The target was a bacterial SRPBCC domain-containing protein, possibly a single domain of a larger chain. Its site combined several loops with a helical surface and presented aromatic, aliphatic and charged side chains.

Target sequence: MEMTTDTHQVLSEVGRFRIDYEVFINAPVERTFRALVEEPHLYWTHTWSENPHSIILEPRIGGRFFEQFDESGNGVLYGTVEMILPPYRLRYSGNVGMLKAVHFIFDLELEEKDGGTLLREVTLAAGDVSQKMIANMLAGSAEVYEGKLKALLEGGQA

Starting design, a 63-residue minibinder: MDELEKDLLALGRALKKFMIEDPRKGREEIEAFLEKYGLDADDDFLEFYELSQRGQRIVREVD

Predicted structure:
């Protein structure tokens, strides 16, 4: 009889969730999409670094969305672009710099509406999730898109 | 400096270790902070973000 020696293994439950978020931005869809993919450094929040060297999204299939911490080149990958159709669609996936074994899909659709843009984001998550994470993710989307991106595009200063 | 400010300074130094210098040691120290305050870095990421920003600003002022 062979004895196992692994005495510190803890199994975690796996879950999933979906969040639907939307916001109206009083800016043309093409300008809104351009800001979304070319200017994440102006609207993105919840970074690891207090003053990141860069926040970049590469607007192509397989492109990275990442934070570079400083000149050393160290950073964190937020996700990878899976679908992009300017000016209407951006889908990317990853764990947005979280430490847990969790994976997110962020599926953004932009629609022309009343001279502006209706931005919809569907967030799908699987892995080590919680109700607190759901609440934080929804509030996070509001801070990023309504608090920052909308303000940027409607003439607010960051 | 009160206990929270001392802990935030330690958190900011731990974050610098984690990101740049010694990721394993930095992570251990971040986890010690989180345990003391009953937080999870991911489940509570909005609060952790604010505390992290404060800690890093304190480090910038002290170091």
């Amino acid at each position: 009889m062979e004895m196992t020696t692994d005495t510190h293994q803890v199994l975690s439950e796996v879950g999933r969730f979906r969040i639907d978020y939307e916001v109206f931005i009083n800016a043309p869809v093409e300008r809104t999409f351009r800001a979304l993919v070319e200017e994440p450094h102006l609207y993105w929040t919840h970074t690891w670094s207090e003053n990141p060297h860069s926040i970049i999204l590469e607007p192509r299939i397989g492109g990275r969305f990442f934070e570079q911490f400083d000149e050393s080149g160290n950073g964190v990958l937020y996700g990878t672009v899976e679908m992009i159709l300017p000016p209407y669609r951006l889908r990317y996936s990853g764990n947005v710099g979280m430490l847990k074994a969790v994976h997110f899909i962020f599926d953004l659709e932009l629609e022309e509406k009343d001279g502006g843009t209706l931005l919809r984001e569907v967030t799908l998550a699987a892995g080590d999730v919680s109700q607190k994470m759901i609440a934080n993710m929804l509030a996070g989307s509001a801070e990023v898109y309504e608090g920052k991106l909308k303000a940027l595009l409607e003439g607010g200063q960051a | 400096m009160d206990e929270l400010e001392k802990d935030l300074l330690a958190l900011g130094r731990a974050l610098k270790k984690f990101m740049i210098e010694d990721p394993r040691k930095g992570r251990e120290e971040i986890e010690a902070f989180l345990e003391k305050y009953g937080l999870d870095a991911d489940d509570d990421f909005l609060e952790f973000y604010e505390l992290s920003q404060r800690g890093q600003r304190i480090v910038r002022e002290v170091d």

At the start, binder helices 1 and 3 packed around target W48. The acidic binder loop before helix 3 met target K100 and K132, and the far end of that helix lay against target E50. All structures and binding effects described here were computed, and none was measured in a laboratory.

The first candidate, F18Y in binder helix 1, was predicted to be about as good a binder as the starting baseline. Phenylalanine had touched target W48 and L99, whereas tyrosine retained only W48, which suggested that the L99 contact was dispensable. The substitution was not kept.

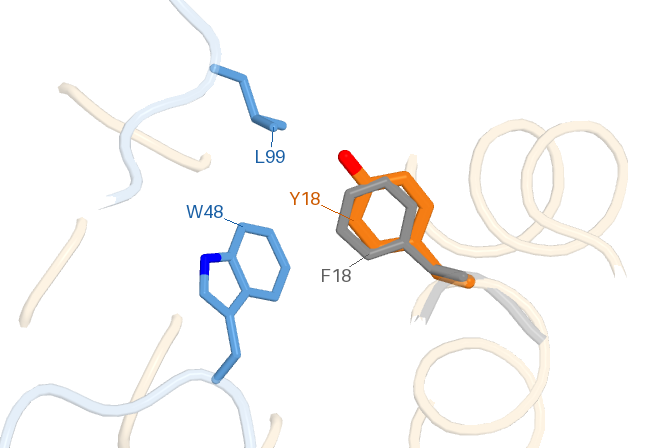
F18Y beside target W48 and L99, with the old side chain in gray, the new one in orange and target residues in blue. In every panel, a dashed line is a polar contact in that particular model; some don't hold up in repeat predictions, and the text doesn't count them.

With R57V in helix 3, predicted binding weakened sharply. Arginine had rested against target E50, and the valine variant could not be placed reliably on the target. A short, uncharged side chain probably suited this acidic neighbor poorly, and β-branching may also have destabilized the helix.

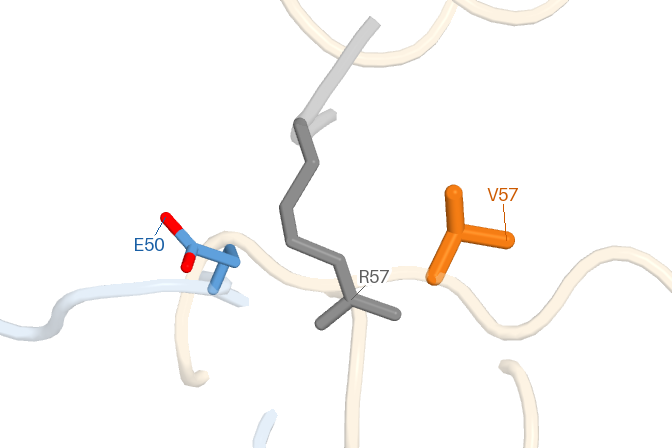
R57V superimposed on the baseline pose, near target E50.

F18L+D44L seemed to diminish modelled affinity greatly. It removed an aromatic ring from beside target W48 and L99, along with the binder loop's salt bridge to target K132. No dependable complex emerged, and the effects of the two substitutions could not be separated.

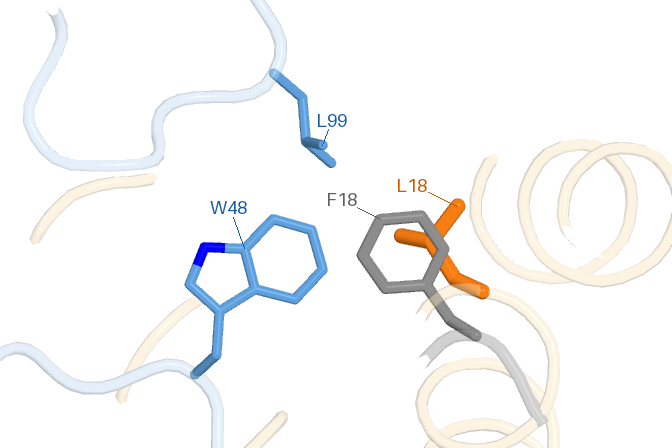
F18L with target W48 and L99.

Against the target, the loop substitution D42H made for a far worse predicted binder. Like aspartate, histidine contacted target M98, L99 and K100 and hydrogen-bonded to the backbone of the latter two. Elsewhere, binder D43 gained packing against target K132, while binder M19 and Y49 lost target S49 and T47, respectively. These shifts did not clearly explain so large a decline, although losing negative charge near target K100 may have contributed.

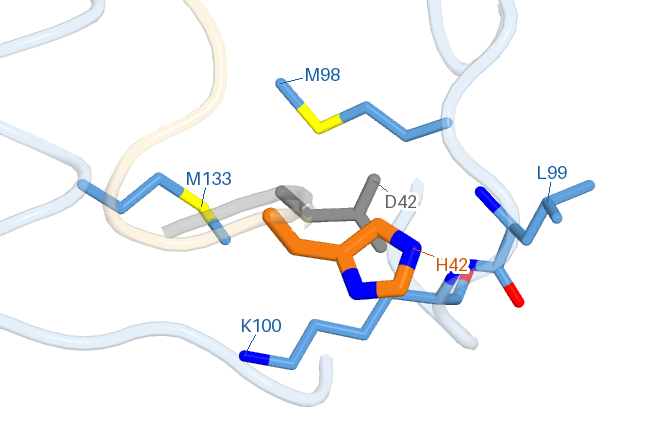
D42H with target M98, L99, K100 and M133.

Comparing Q56P with the baseline gave a large computed advantage to the baseline. Glutamine had packed against target S49 and E50 and hydrogen-bonded to the backbone of W48 and E50. The variant had no credible binding mode, plausibly because proline could not supply those bonds and distorted helix 3.

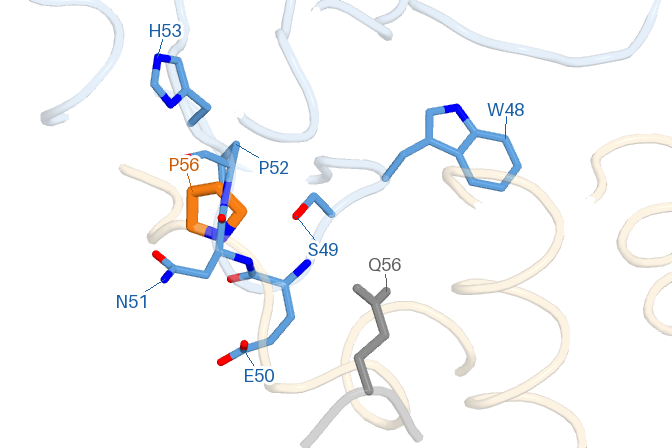
Q56P superimposed on the baseline pose, with target W48, S49, E50, N51, P52 and H53.

The modelled interaction of the E47K variant roughly kept the strength of the baseline. Both side chains at this helix 3 position only grazed target N136, which probably explained why reversing the charge mattered so little. The baseline retained glutamate.

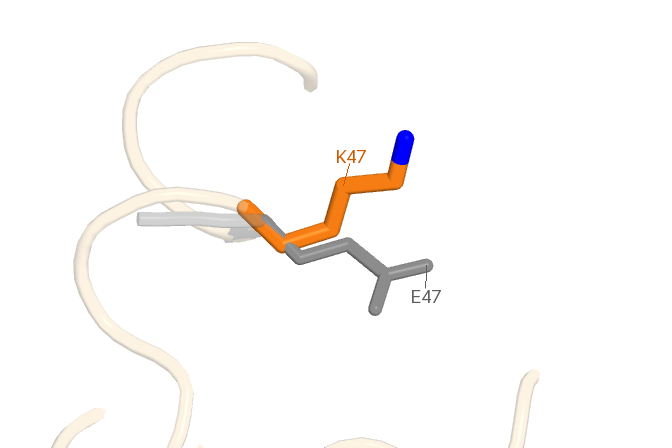
E47K, with no target residue near enough to be drawn.

The F18Y+L46V variant was predicted to bind about as well as the baseline and was not adopted. Tyrosine again kept target W48 but lost L99. In helix 3, valine gave up leucine's contact with target H46 while preserving the packing and backbone hydrogen bond with target N136, to which the backbone of binder F45 now also bonded. A smaller hydrophobic residue thus appeared acceptable at binder position 46.

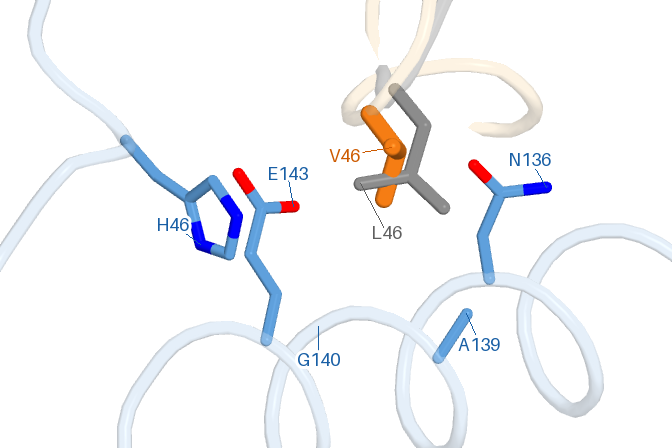
L46V with target H46, N136, A139, G140 and E143.

With D40E, computed binding fell steeply, and the variant's placement became uncertain. This loop aspartate had made only marginal contact with target K100, so the contacts did not explain the result. Since the charge was conserved, the longer side chain may have disturbed the loop's shape.

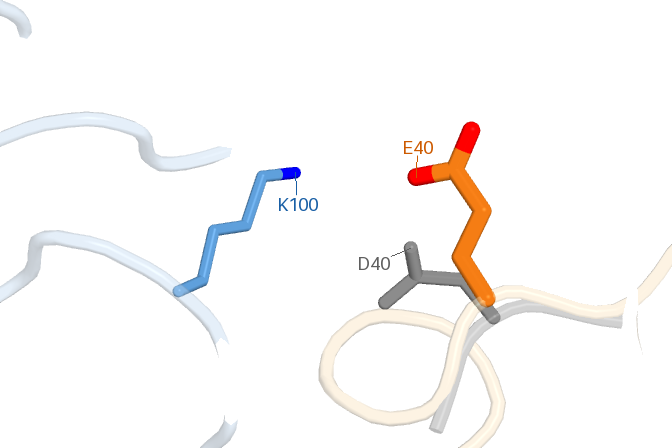
D40E near target K100.

Q53H in helix 3 appeared to enhance predicted affinity. Glutamine had simply packed against target E50, whereas histidine kept that contact and added hydrogen bonds to the backbone and side chain of target T47. Binder R57 also gained a salt bridge to target E50, and binder F45 a backbone hydrogen bond to target N136. The rigid, polar ring may have seated the helix more firmly against the target loop. This candidate became the baseline.

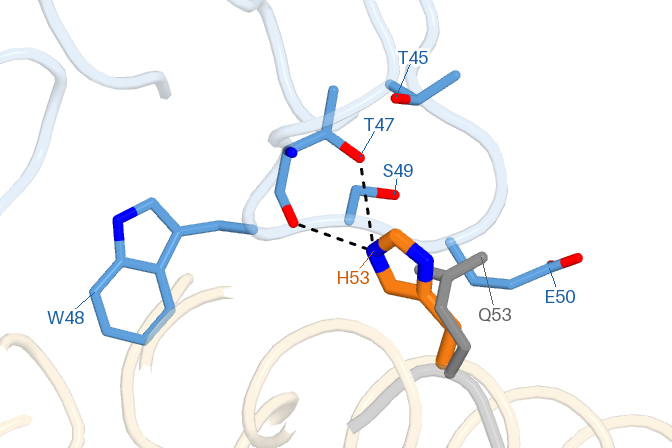
Q53H with target T45, T47, W48, S49 and E50.

R60V made for a much worse binder in the predictions. It removed a salt bridge between the end of helix 3 and target E50, and no well-defined complex remained. As at binder position 57, the result suggested a preference for a long, positively charged side chain beside this glutamate.

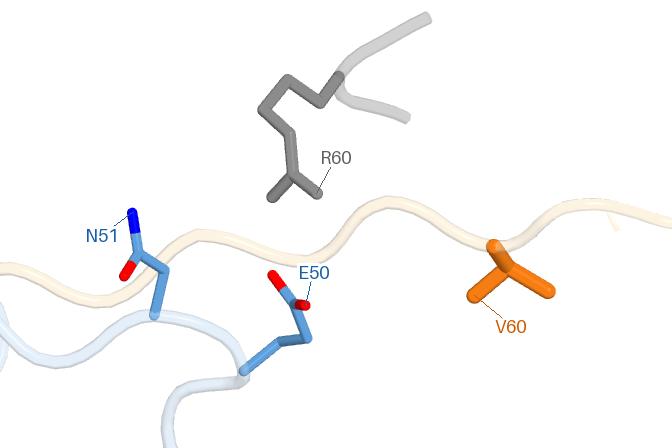
R60V superimposed on the baseline pose, with target E50 and N51.

Between I20H and the baseline, the predicted advantage went to the variant. Isoleucine in helix 1 had scarcely reached target D70, but histidine packed against target F69 and D70 and hydrogen-bonded to the latter. A polar ring presumably suited this pairing of aromatic and acidic residues. I20H was carried forward with Q53H.

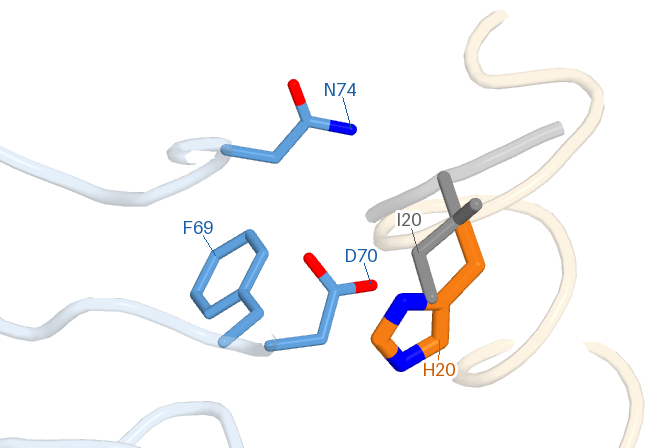
I20H with target F69, D70 and N74.

The computed interaction of D40Q+L46S lost much strength against the baseline. Glutamine made no persistent contact where aspartate had brushed target K100. Serine kept the backbone hydrogen bond to target N136 and added a side-chain bond, but forfeited leucine's packing against target H46, N136 and A139. Binder F45 also lost target H46 and its backbone bond to N136, and binder Y49 lost target T47. Reduced packing, an altered loop or both could have been responsible.

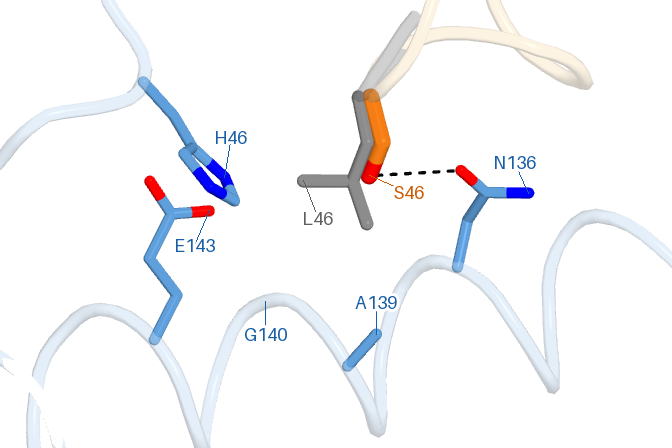
L46S with target H46, N136, A139, G140 and E143.

F45M+Y49Q, both in helix 3, gave about as good a predicted binder as the baseline. Phenylalanine had contacted target H46, M98, N136 and M137, whereas methionine touched only N136 and lacked the backbone hydrogen bond. Glutamine exchanged tyrosine's packing against target H46 and T47 for hydrogen bonds to H46 and the T45 backbone. Binder L46 also lost target H46. The new polar bonds may have offset the lost packing, but the pair was not kept.

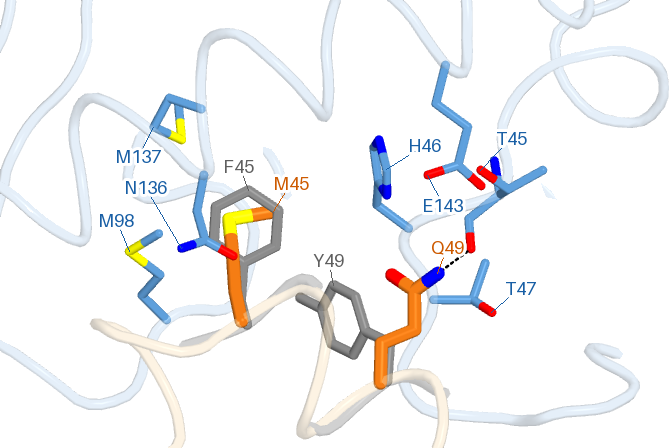
F45M+Y49Q with target T45, H46, T47, M98, N136, M137 and E143.

With R27L+Y49F, predicted binding improved. In helix 2, arginine had packed against target L99, which leucine only skimmed. Phenylalanine preserved tyrosine's contacts with target H46 and T47 and also reached W48. The added aromatic packing offered a plausible explanation, although neither substitution was tested alone. Both entered the baseline.

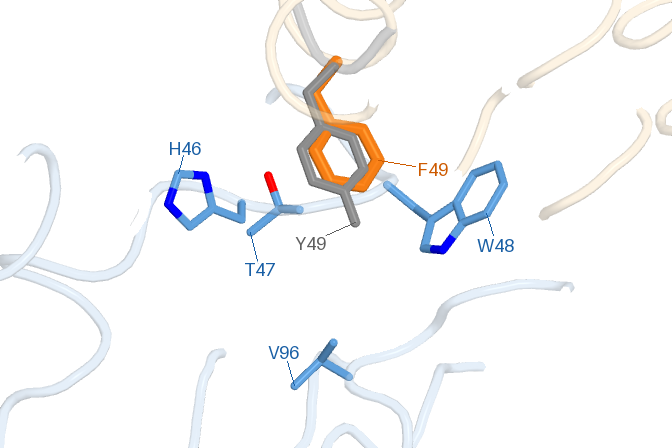
Y49F with target H46, T47, W48 and V96.

M19F in helix 1 seemed to leave modelled affinity intact. Phenylalanine maintained methionine's contacts with target W48, S49 and F69 and added a backbone hydrogen bond to target N74. Neighboring binder H20, however, traded its packing against target F69 and D70 for S72. The gains and losses may have cancelled, and methionine was retained.

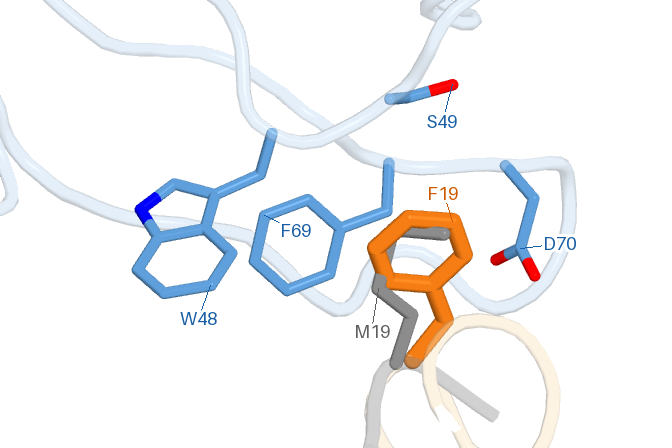
M19F with target W48, S49, F69 and D70.

Against the target, F49Q+R60I made for a far worse computed binder, with no reliable bound arrangement. It removed the ring lying against target H46, T47 and W48 and a salt bridge to target E50. Loss of arginine was the likelier cause, since R60V alone had been damaging and glutamine at binder position 49 had been tolerated in another pair, but this candidate could not establish that.

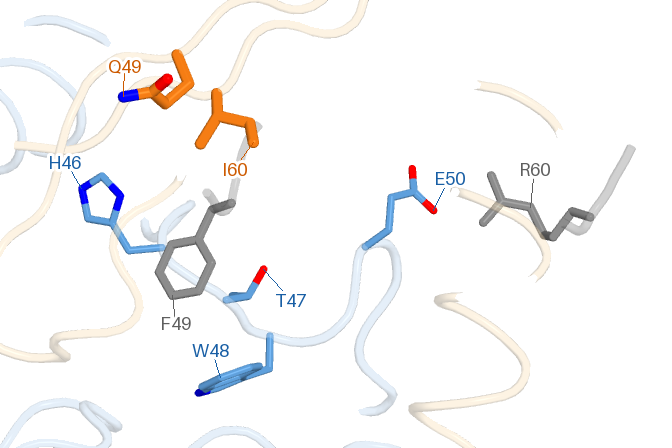
F49Q+R60I superimposed on the baseline pose, with target H46, T47, W48 and E50.

The best design overall carried I20H+R27L+Y49F+H53 in place of the starting residues, the last through Q53H. It was predicted to bind far better than the starting design, and its interface was modelled with confidence.

Final sequence: MDELEKDLLALGRALKKFMHEDPRKGLEEIEAFLEKYGLDADDDFLEFFELSHRGQRIVREVD

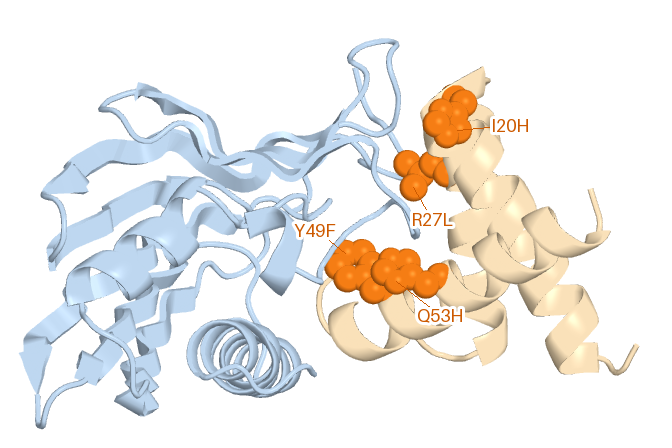
The final complex, with the target in pale blue, the binder in pale orange and the side chains changed from the start as orange spheres.

Overall, the predictions favored a hydrophobic cluster around target W48, supplied by binder L15, F18, M19, F48 and F49, with binder F45 and L46 covering target H46 and N136. This packing allowed some variation, including tyrosine at binder position 18, phenylalanine at 19, valine at 46 and the F45M+Y49Q pair. Histidines at binder positions 20 and 53 were favored where they could both pack and hydrogen-bond, reaching target D70 and T47, respectively. The preferred designs also kept acidic binder D42, D43 and D44 near target K100 and K132, binder Q56 bonded to the target backbone, and binder R57 and R60 beside target E50. The predictions argued against valine in place of either arginine, proline at binder position 56, histidine at 42 and even the conservative glutamate at 40. F18L+D44L, D40Q+L46S and F49Q+R60I were also disfavored, on evidence that applied to each pair as a whole.